The starting design is a 66-residue minibinder modelled against a winged helix-turn-helix transcriptional regulator from Candidatus Heimdallarchaeota, possibly just one domain of that protein.

Target sequence: MSQKDKRKEEKHQPREEITLSDPCTVAIIFHEKKGLILRLLIEKEMTIIELKHATGMNPGTIKRHLDDLLKCDLIRISKEKLSEYSIVMKYYRAVAKKFNFDITWSGK

Starting design: NRLMSKAFRIGRKIAKLLQKLIASQSGKYSVELFQEPDGSARIDVKRADGSVVLVITMRIREADDQ

Predicted structure:
């Protein structure tokens, strides 16, 4: 029995592609900081600390942006780990590797 | 006389804004704008290797106000 088989646990993988037409997405794709965070999370799962390192934003601001992305179903919490200091480390990831946004506006 | 659609005019402004936002963040992405035959605007956001990470398709529906 191979030890590699015992360590083979799959993480949740993002879908290859999704299409969204939810109006919620407009606030995200045209917001400088939220759009940046989404693009980073398309590439890999990240914690708030890693996002702070990548963006230079303070953690509180990052948390607010992540909450908005979660509300729009653009990202998910991909895993959670407890640190040795009893802090839950949440990893975030985009729900897909490619996003198609289909936006229709009423013009008057 | 061929006029750009309203959707394409709006899409062009948005693509320019996205390009500026993306360029300020490392220049790792590029933005390309297309006008579709139905007058809608399509914006592709591409990685440096040419793969597309985001596609934004915008269209304007006429209002049904009577």

The binder's third strand runs alongside target residues Phe99 to Gly107, pairing backbone to backbone. Its first helix lies against target Phe30, Glu32 and Trp105, while its loops reach target Arg39 and Glu43. Residues belong to the binder unless marked as the target's, and each candidate is compared with the incumbent, the best design so far. All structures and binding effects here are computed, not measured.

Could you say whether p.Leu21Glu/p.Tyr29Leu/p.Thr57Ala favours binding? Helix residue Leu21 touches target Glu32, loop residue Tyr29 meets target Arg39 and Glu43, and strand residue Thr57 pairs with target Phe101 and Ile103.

Prediction: No, it is strongly unfavourable. No reliable binding pose emerges. Charge repulsion near target Glu32 and loss of the tyrosine's hydrogen bond to target Glu43 are plausible causes, but neither is isolated.

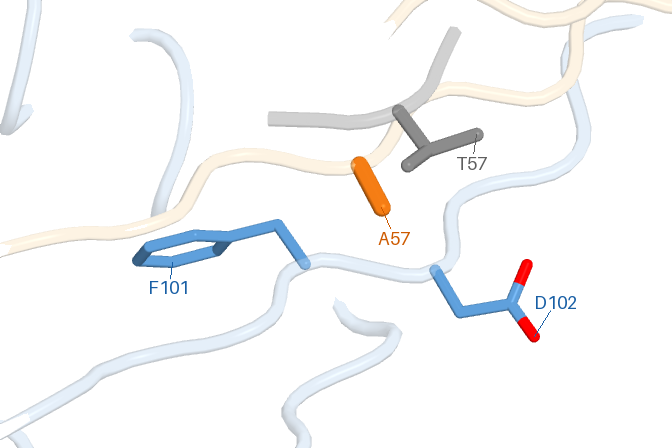
Substitution p.Thr57Ala near target Phe101 and Asp102, with the old side chain gray, the new one orange and target residues blue. The close-ups each come from a single predicted structure, whose polar contacts are dashed; only those that persist from model to model count as bonds in the text.

If p.Arg47Gln were the only difference, would binding remain the same? Loop residue Arg47 forms a salt bridge with target Glu43.

Prediction: No, it would decrease sharply. The complex becomes uncertain, probably because neutral glutamine cannot replace the charge pairing.

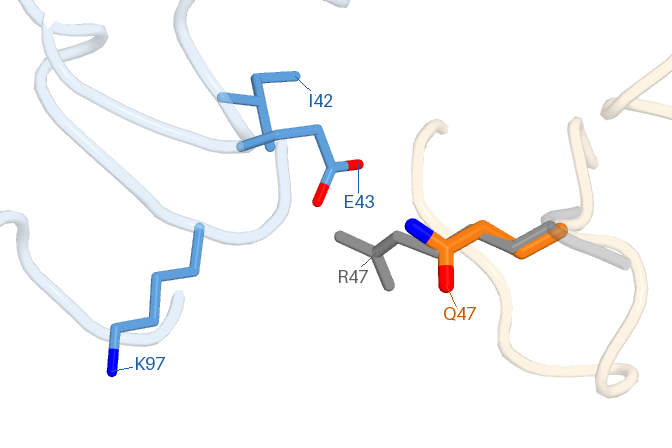
Substitution p.Arg47Gln, overlaid on the incumbent's pose, near target Ile42, Glu43 and Lys97.

Does p.Leu54Ala enhance affinity? Leu54, on the strand, nestles against target Ile42, Phe99 and Phe101.

Prediction: No, affinity is greatly diminished. The binder finds no dependable placement, and alanine is likely too small to fill this hydrophobic pocket.

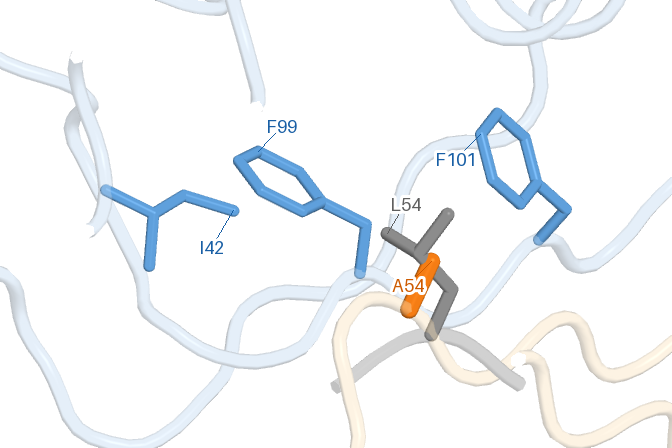
Substitution p.Leu54Ala near target Ile42, Phe99 and Phe101.

Is p.Ile14Val/p.Gln25Met/p.Arg47Pro a favourable change? Helix residue Ile14 touches target Phe30 and Trp105. Loop residue Gln25 touches target Leu36 and hydrogen-bonds to target Arg39 and the backbone of target Glu32, while Arg47 pairs with target Glu43.

Prediction: No, it is very unfavourable. The pose is again unresolved. Losing Arg47 could suffice, although the other substitutions may contribute.

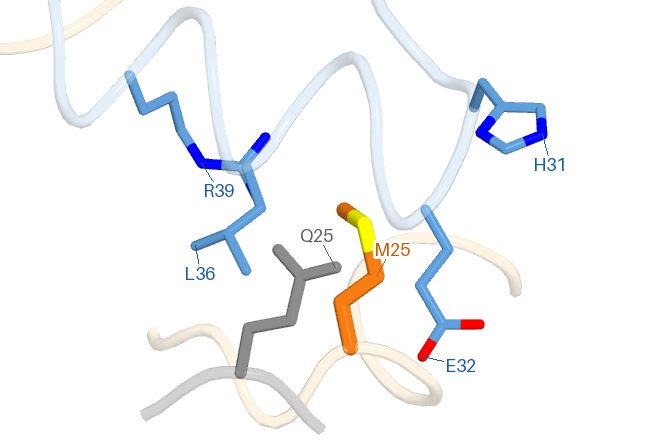
Substitution p.Gln25Met near target His31, Glu32, Leu36 and Arg39.

Would binding stay the same with p.Gln25Asp alone? This replaces the neutral amide that hydrogen-bonds to target Glu32 and Arg39.

Prediction: No, it would increase. Asp25 gives up the bond to target Glu32, still touches target Leu36 and forms a salt bridge with target Arg39. Complementary charge likely explains the gain, and this candidate becomes the incumbent.

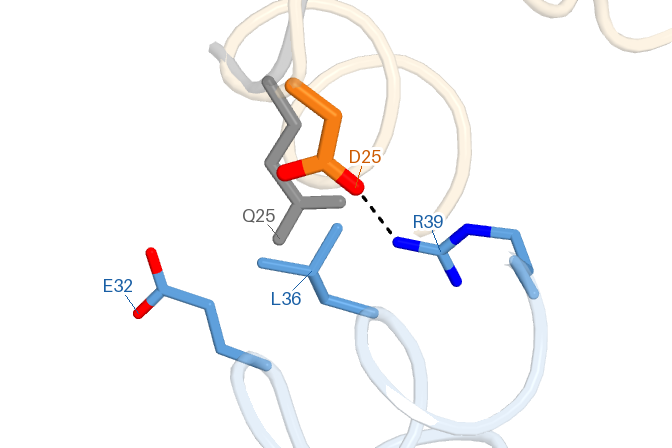
Substitution p.Gln25Asp near target Glu32, Leu36 and Arg39.

Does p.Ile56Trp/p.Arg59Thr/p.Ile60Asn show enhanced affinity? Along the strand, Ile56 touches target Ile29 and Phe101, Arg59 pairs with target Ile103 and Trp105 and touches target Thr104, and Ile60 meets target Trp105.

Prediction: No, affinity falls steeply. No trustworthy complex forms. Tryptophan may crowd the interface, but the three effects cannot be separated.

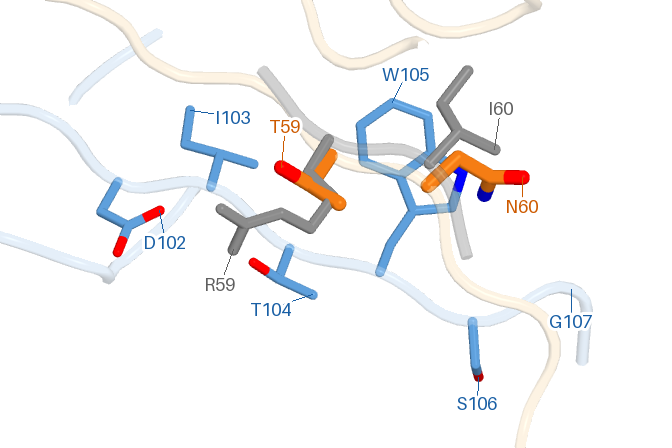
Substitutions p.Arg59Thr/p.Ile60Asn beside target Asp102 through Gly107.

Would you call p.Asp25Met favourable? Asp25 touches target Leu36 and pairs with target Arg39.

Prediction: No, it is highly unfavourable. The binder's position becomes uncertain. Methionine offers neither a salt bridge nor glutamine's hydrogen bonds, suggesting that this site prefers a polar partner.

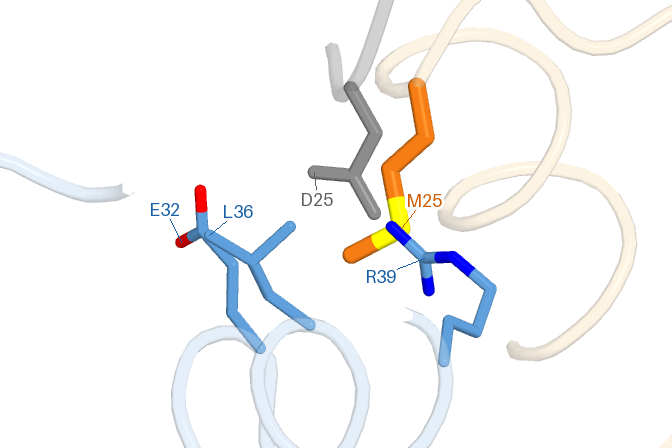
Substitution p.Asp25Met near target Glu32, Leu36 and Arg39.

With p.Val53Asn/p.Arg59Asn/p.Arg61Asn, would binding be unchanged? These strand residues make backbone hydrogen bonds, Val53 with target Phe99, Arg59 with target Ile103 and Trp105, and Arg61 with target Trp105 and Gly107.

Prediction: No, it would drop markedly. The model gives no convincing pose. Asparagine is a poor strand former, so together these substitutions may destabilise the pairing.

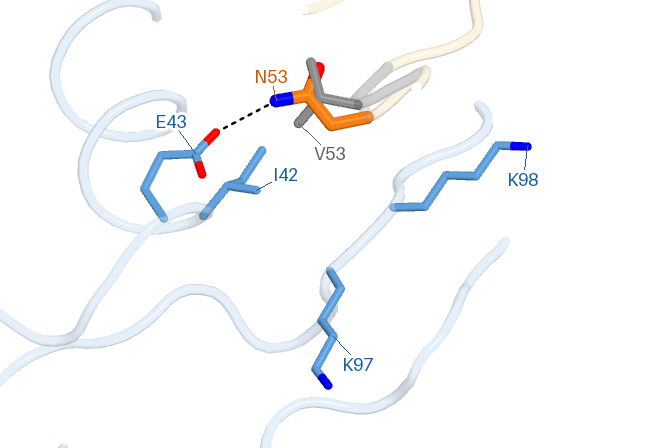
Substitution p.Val53Asn near target Ile42, Glu43, Lys97 and Lys98.

Does p.Arg61Ala improve on the incumbent's affinity? Arg61 holds target Trp105 and Gly107 through its backbone.

Prediction: Yes, affinity is enhanced, and the substitution is kept. Ala61 preserves those bonds, so the long side chain appears dispensable. Leu21 now reaches target Phe30 and Ile56 reaches target Ile103, perhaps reflecting a closer fit.

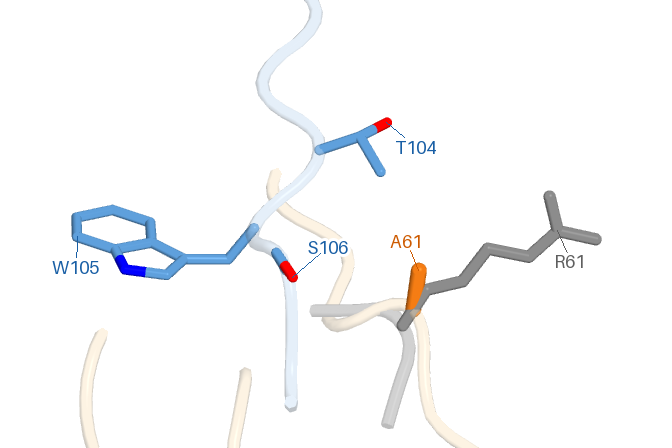
Substitution p.Arg61Ala near target Thr104, Trp105 and Ser106.

Is p.Leu54Ile a favourable change? In the incumbent, Leu54 rests against target Phe99.

Prediction: Yes, it is favourable and carries forward. Ile54 instead contacts target Ile42 and Phe101, and Met58 gains target Trp105. Isoleucine's branching may suit both strand and pocket.

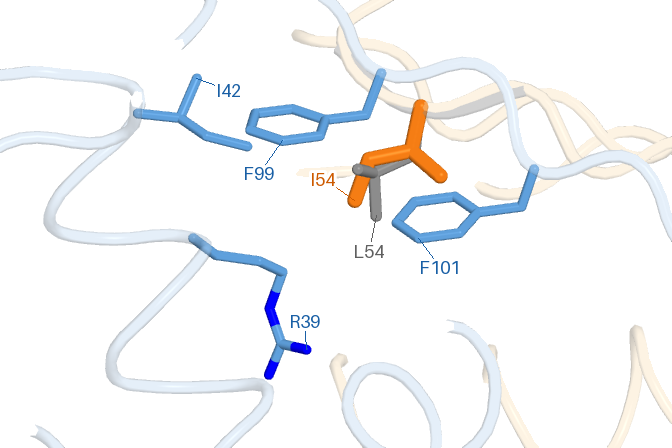
Substitution p.Leu54Ile near target Arg39, Ile42, Phe99 and Phe101.

If p.Ile54Val/p.Arg59Val were introduced, would binding hold steady? Ile54 touches target Ile42 and Phe101, while Arg59 touches target Thr104 alongside its backbone pairing.

Prediction: No, it would decrease greatly. Val59 retains the arginine's contacts, but Val54 loses target Ile42. Ile22 also parts from target Arg39, and Met58 from target Trp105. An underfilled pocket would echo the alanine result, though Val59 may share responsibility.

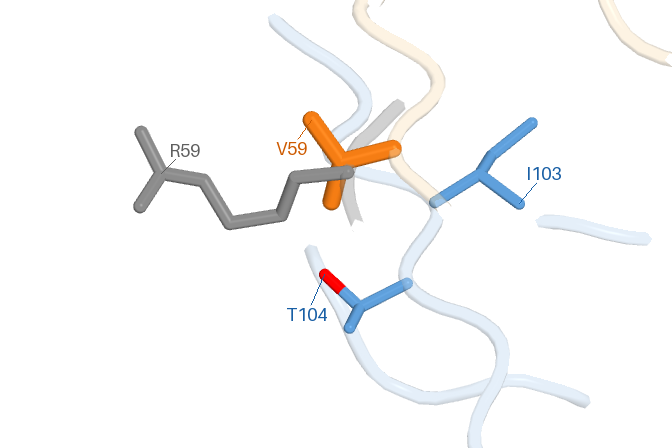
Substitution p.Arg59Val near target Ile103 and Thr104.

Does p.Asp25Leu/p.Arg59Lys/p.Ile60Met raise affinity? Asp25 pairs with target Arg39, Arg59 lies along target Ile103 to Trp105, and Ile60 touches target Gly107.

Prediction: No, affinity is diminished. Lys59 keeps the same contacts and Met60 adds target Trp105, but Leu25 touches only target Leu36. Ile22 and Tyr29 also lose contacts with target Arg39, and Leu21 with target Phe30. The missing salt bridge is the likeliest cause.

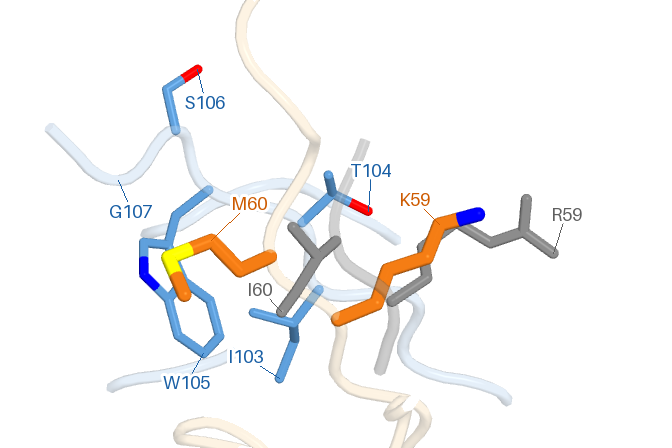
Substitutions p.Arg59Lys/p.Ile60Met beside target Ile103 through Gly107.

Could you say whether p.Ile14Glu helps binding? Ile14 leans from the helix onto target Phe30.

Prediction: It is neutral, and the incumbent stays. Glu14 still touches target Phe30, possibly through the nonpolar stem of its side chain.

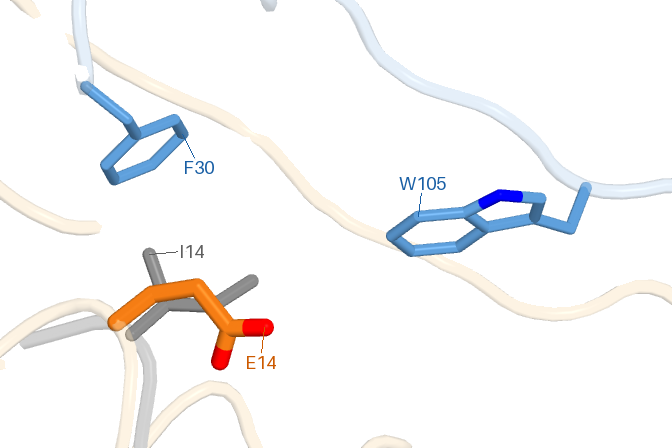
Substitution p.Ile14Glu near target Phe30 and Trp105.

Would p.Leu17Trp/p.Arg47Asp/p.Ala61Ser leave binding the same? Helix residue Leu17 touches target Phe30, Arg47 pairs with target Glu43, and Ala61 bonds to target Trp105 and Gly107.

Prediction: No, it would decrease. Trp17 adds target Glu32 and Ser61 keeps the backbone bonds, but Asp47 has no lasting partner. Leu21 and Ile56 lose target Phe30, and Met58 loses target Trp105. The charge reversal probably hurts, although tryptophan's bulk could too.

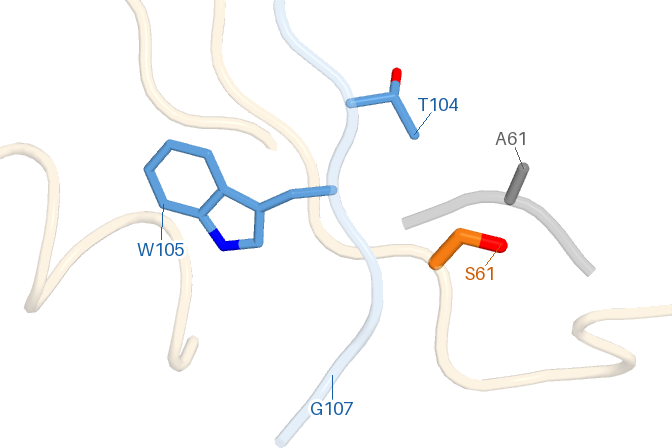
Substitution p.Ala61Ser near target Thr104, Trp105 and Gly107.

Does p.Ile14Leu/p.Ile22Val/p.Ile54Tyr show enhanced affinity? On the helix, Ile14 touches target Phe30 and Ile22 touches target Arg39, while Ile54 meets target Ile42 and Phe101.

Prediction: Yes, it is enhanced, and all three substitutions are adopted. Leu14 and Val22 keep their partners, and Tyr54 spans target Ile29, Leu38, Arg39 and Phe101. Fuller occupation of the pocket may outweigh lost contacts from Tyr29 and Ile56, but tyrosine is not tested alone.

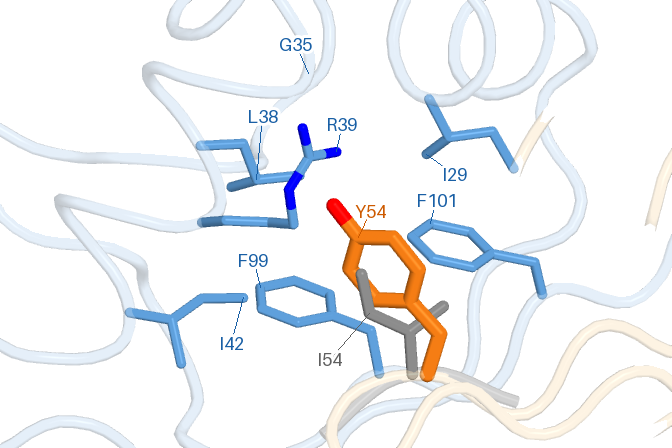
Substitution p.Ile54Tyr among target Ile29, Gly35, Leu38, Arg39, Ile42, Phe99 and Phe101.

Is p.Thr57Val favourable? Thr57 pairs through its backbone with target Phe101 and Ile103.

Prediction: It is neither favourable nor harmful, and is not kept. The similarly shaped valine maintains the pairing, suggesting that the hydroxyl matters little.

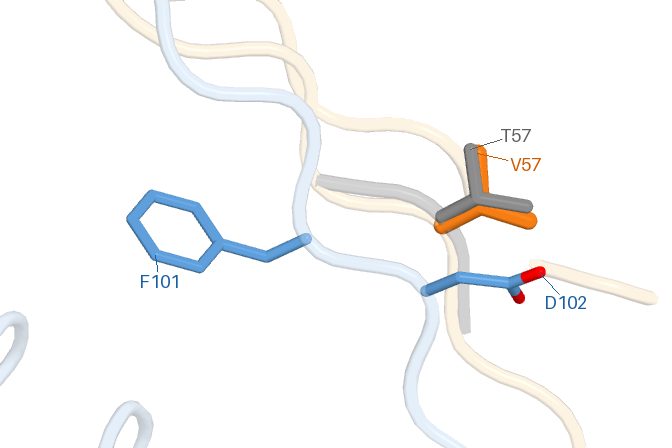
Substitution p.Thr57Val near target Phe101 and Asp102.

If p.Ile60Asp were the only difference, would binding remain the same? Ile60 touches target Gly107 near the strand's end.

Prediction: Yes, it would remain about the same, so the incumbent stands. Asp60 touches target Trp105 instead, while Val53 loses target Ile42. This peripheral position seems to tolerate charge.

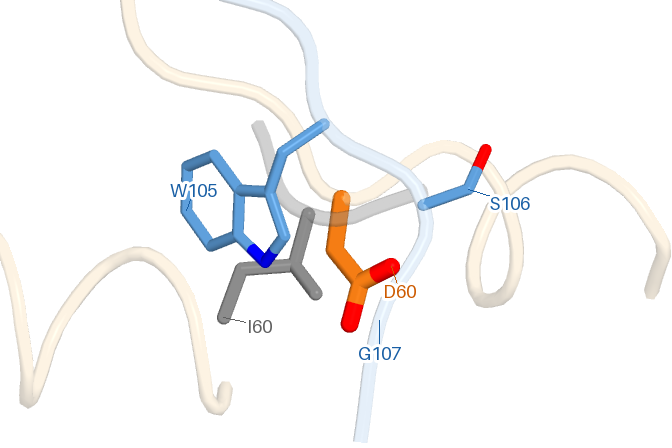
Substitution p.Ile60Asp near target Trp105, Ser106 and Gly107.

Does p.Gly27Val/p.Val53Ile enhance affinity? Loop residue Gly27 makes no persistent target contact, while Val53 touches target Ile42 and pairs with target Phe99.

Prediction: Yes, affinity rises, giving a new incumbent. Val27 reaches target Glu43, and Ile53 adds target Arg39 to the valine's contacts, although Val55 loses target Asn100. Either substitution, or both, may help by covering more of the target helix.

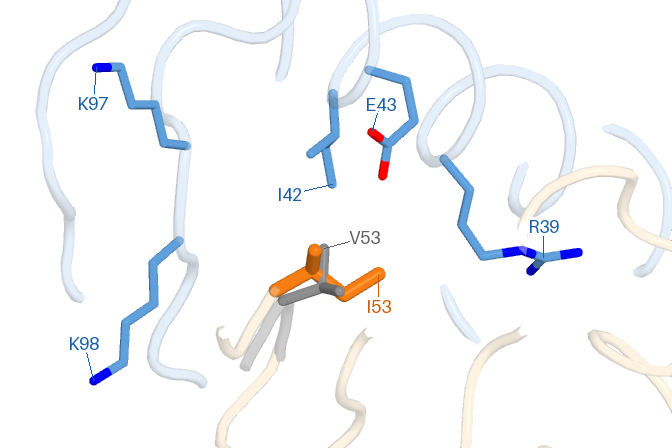
Substitution p.Val53Ile near target Arg39, Ile42, Glu43, Lys97 and Lys98.

Would you call p.Leu14Ile/p.Tyr54Met favourable? Leu14 touches target Phe30 and Trp105, and Tyr54 now contacts target Ile29, Leu38, Ile42, Phe99 and Phe101.

Prediction: It is neutral, and is not adopted. Ile14 keeps only target Phe30 and Met54 only target Leu38 and Phe101, while Ile56 gains target Phe30. The contacts do not readily explain the tie, but an aromatic ring appears optional.

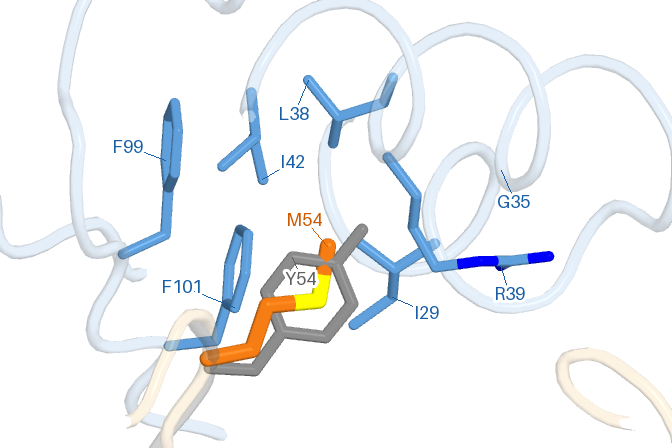
Substitution p.Tyr54Met among target Ile29, Gly35, Leu38, Arg39, Ile42, Phe99 and Phe101.

The best design overall carries p.Ile14Leu/p.Ile22Val/p.Gln25Asp/p.Gly27Val/p.Val53Ile/p.Leu54Tyr/p.Arg61Ala. It is predicted to bind far better than the starting design, with a confidently modelled interface.

Final design: NRLMSKAFRIGRKLAKLLQKLVASDSVKYSVELFQEPDGSARIDVKRADGSVIYVITMRIAEADDQ

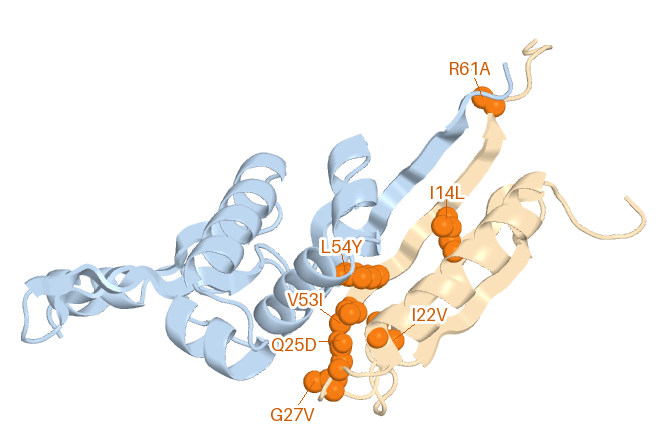
The final complex, with the target pale blue, the binder pale orange and side chains that differ from the start as orange spheres.

Against this target, the predictions favour a strand that pairs with target Phe99 to Gly107 through binder positions 53, 55, 57, 59 and 61, backed by a helix whose nonpolar face covers target Phe30 and Trp105. Position 54 does best with a sizeable hydrophobic side chain, such as isoleucine, tyrosine or methionine, beside target Phe101. Two complementary charges support the interface, Asp25 facing target Arg39 and Arg47 facing target Glu43. Alanine suffices at 61, Val27 and Ile53 help as a pair, and positions 14, 57 and 60 allow some variation.

The predictions argue against a small side chain at 54, a nonpolar one at 25, removing the positive charge at 47, and placing several asparagines along the pairing strand.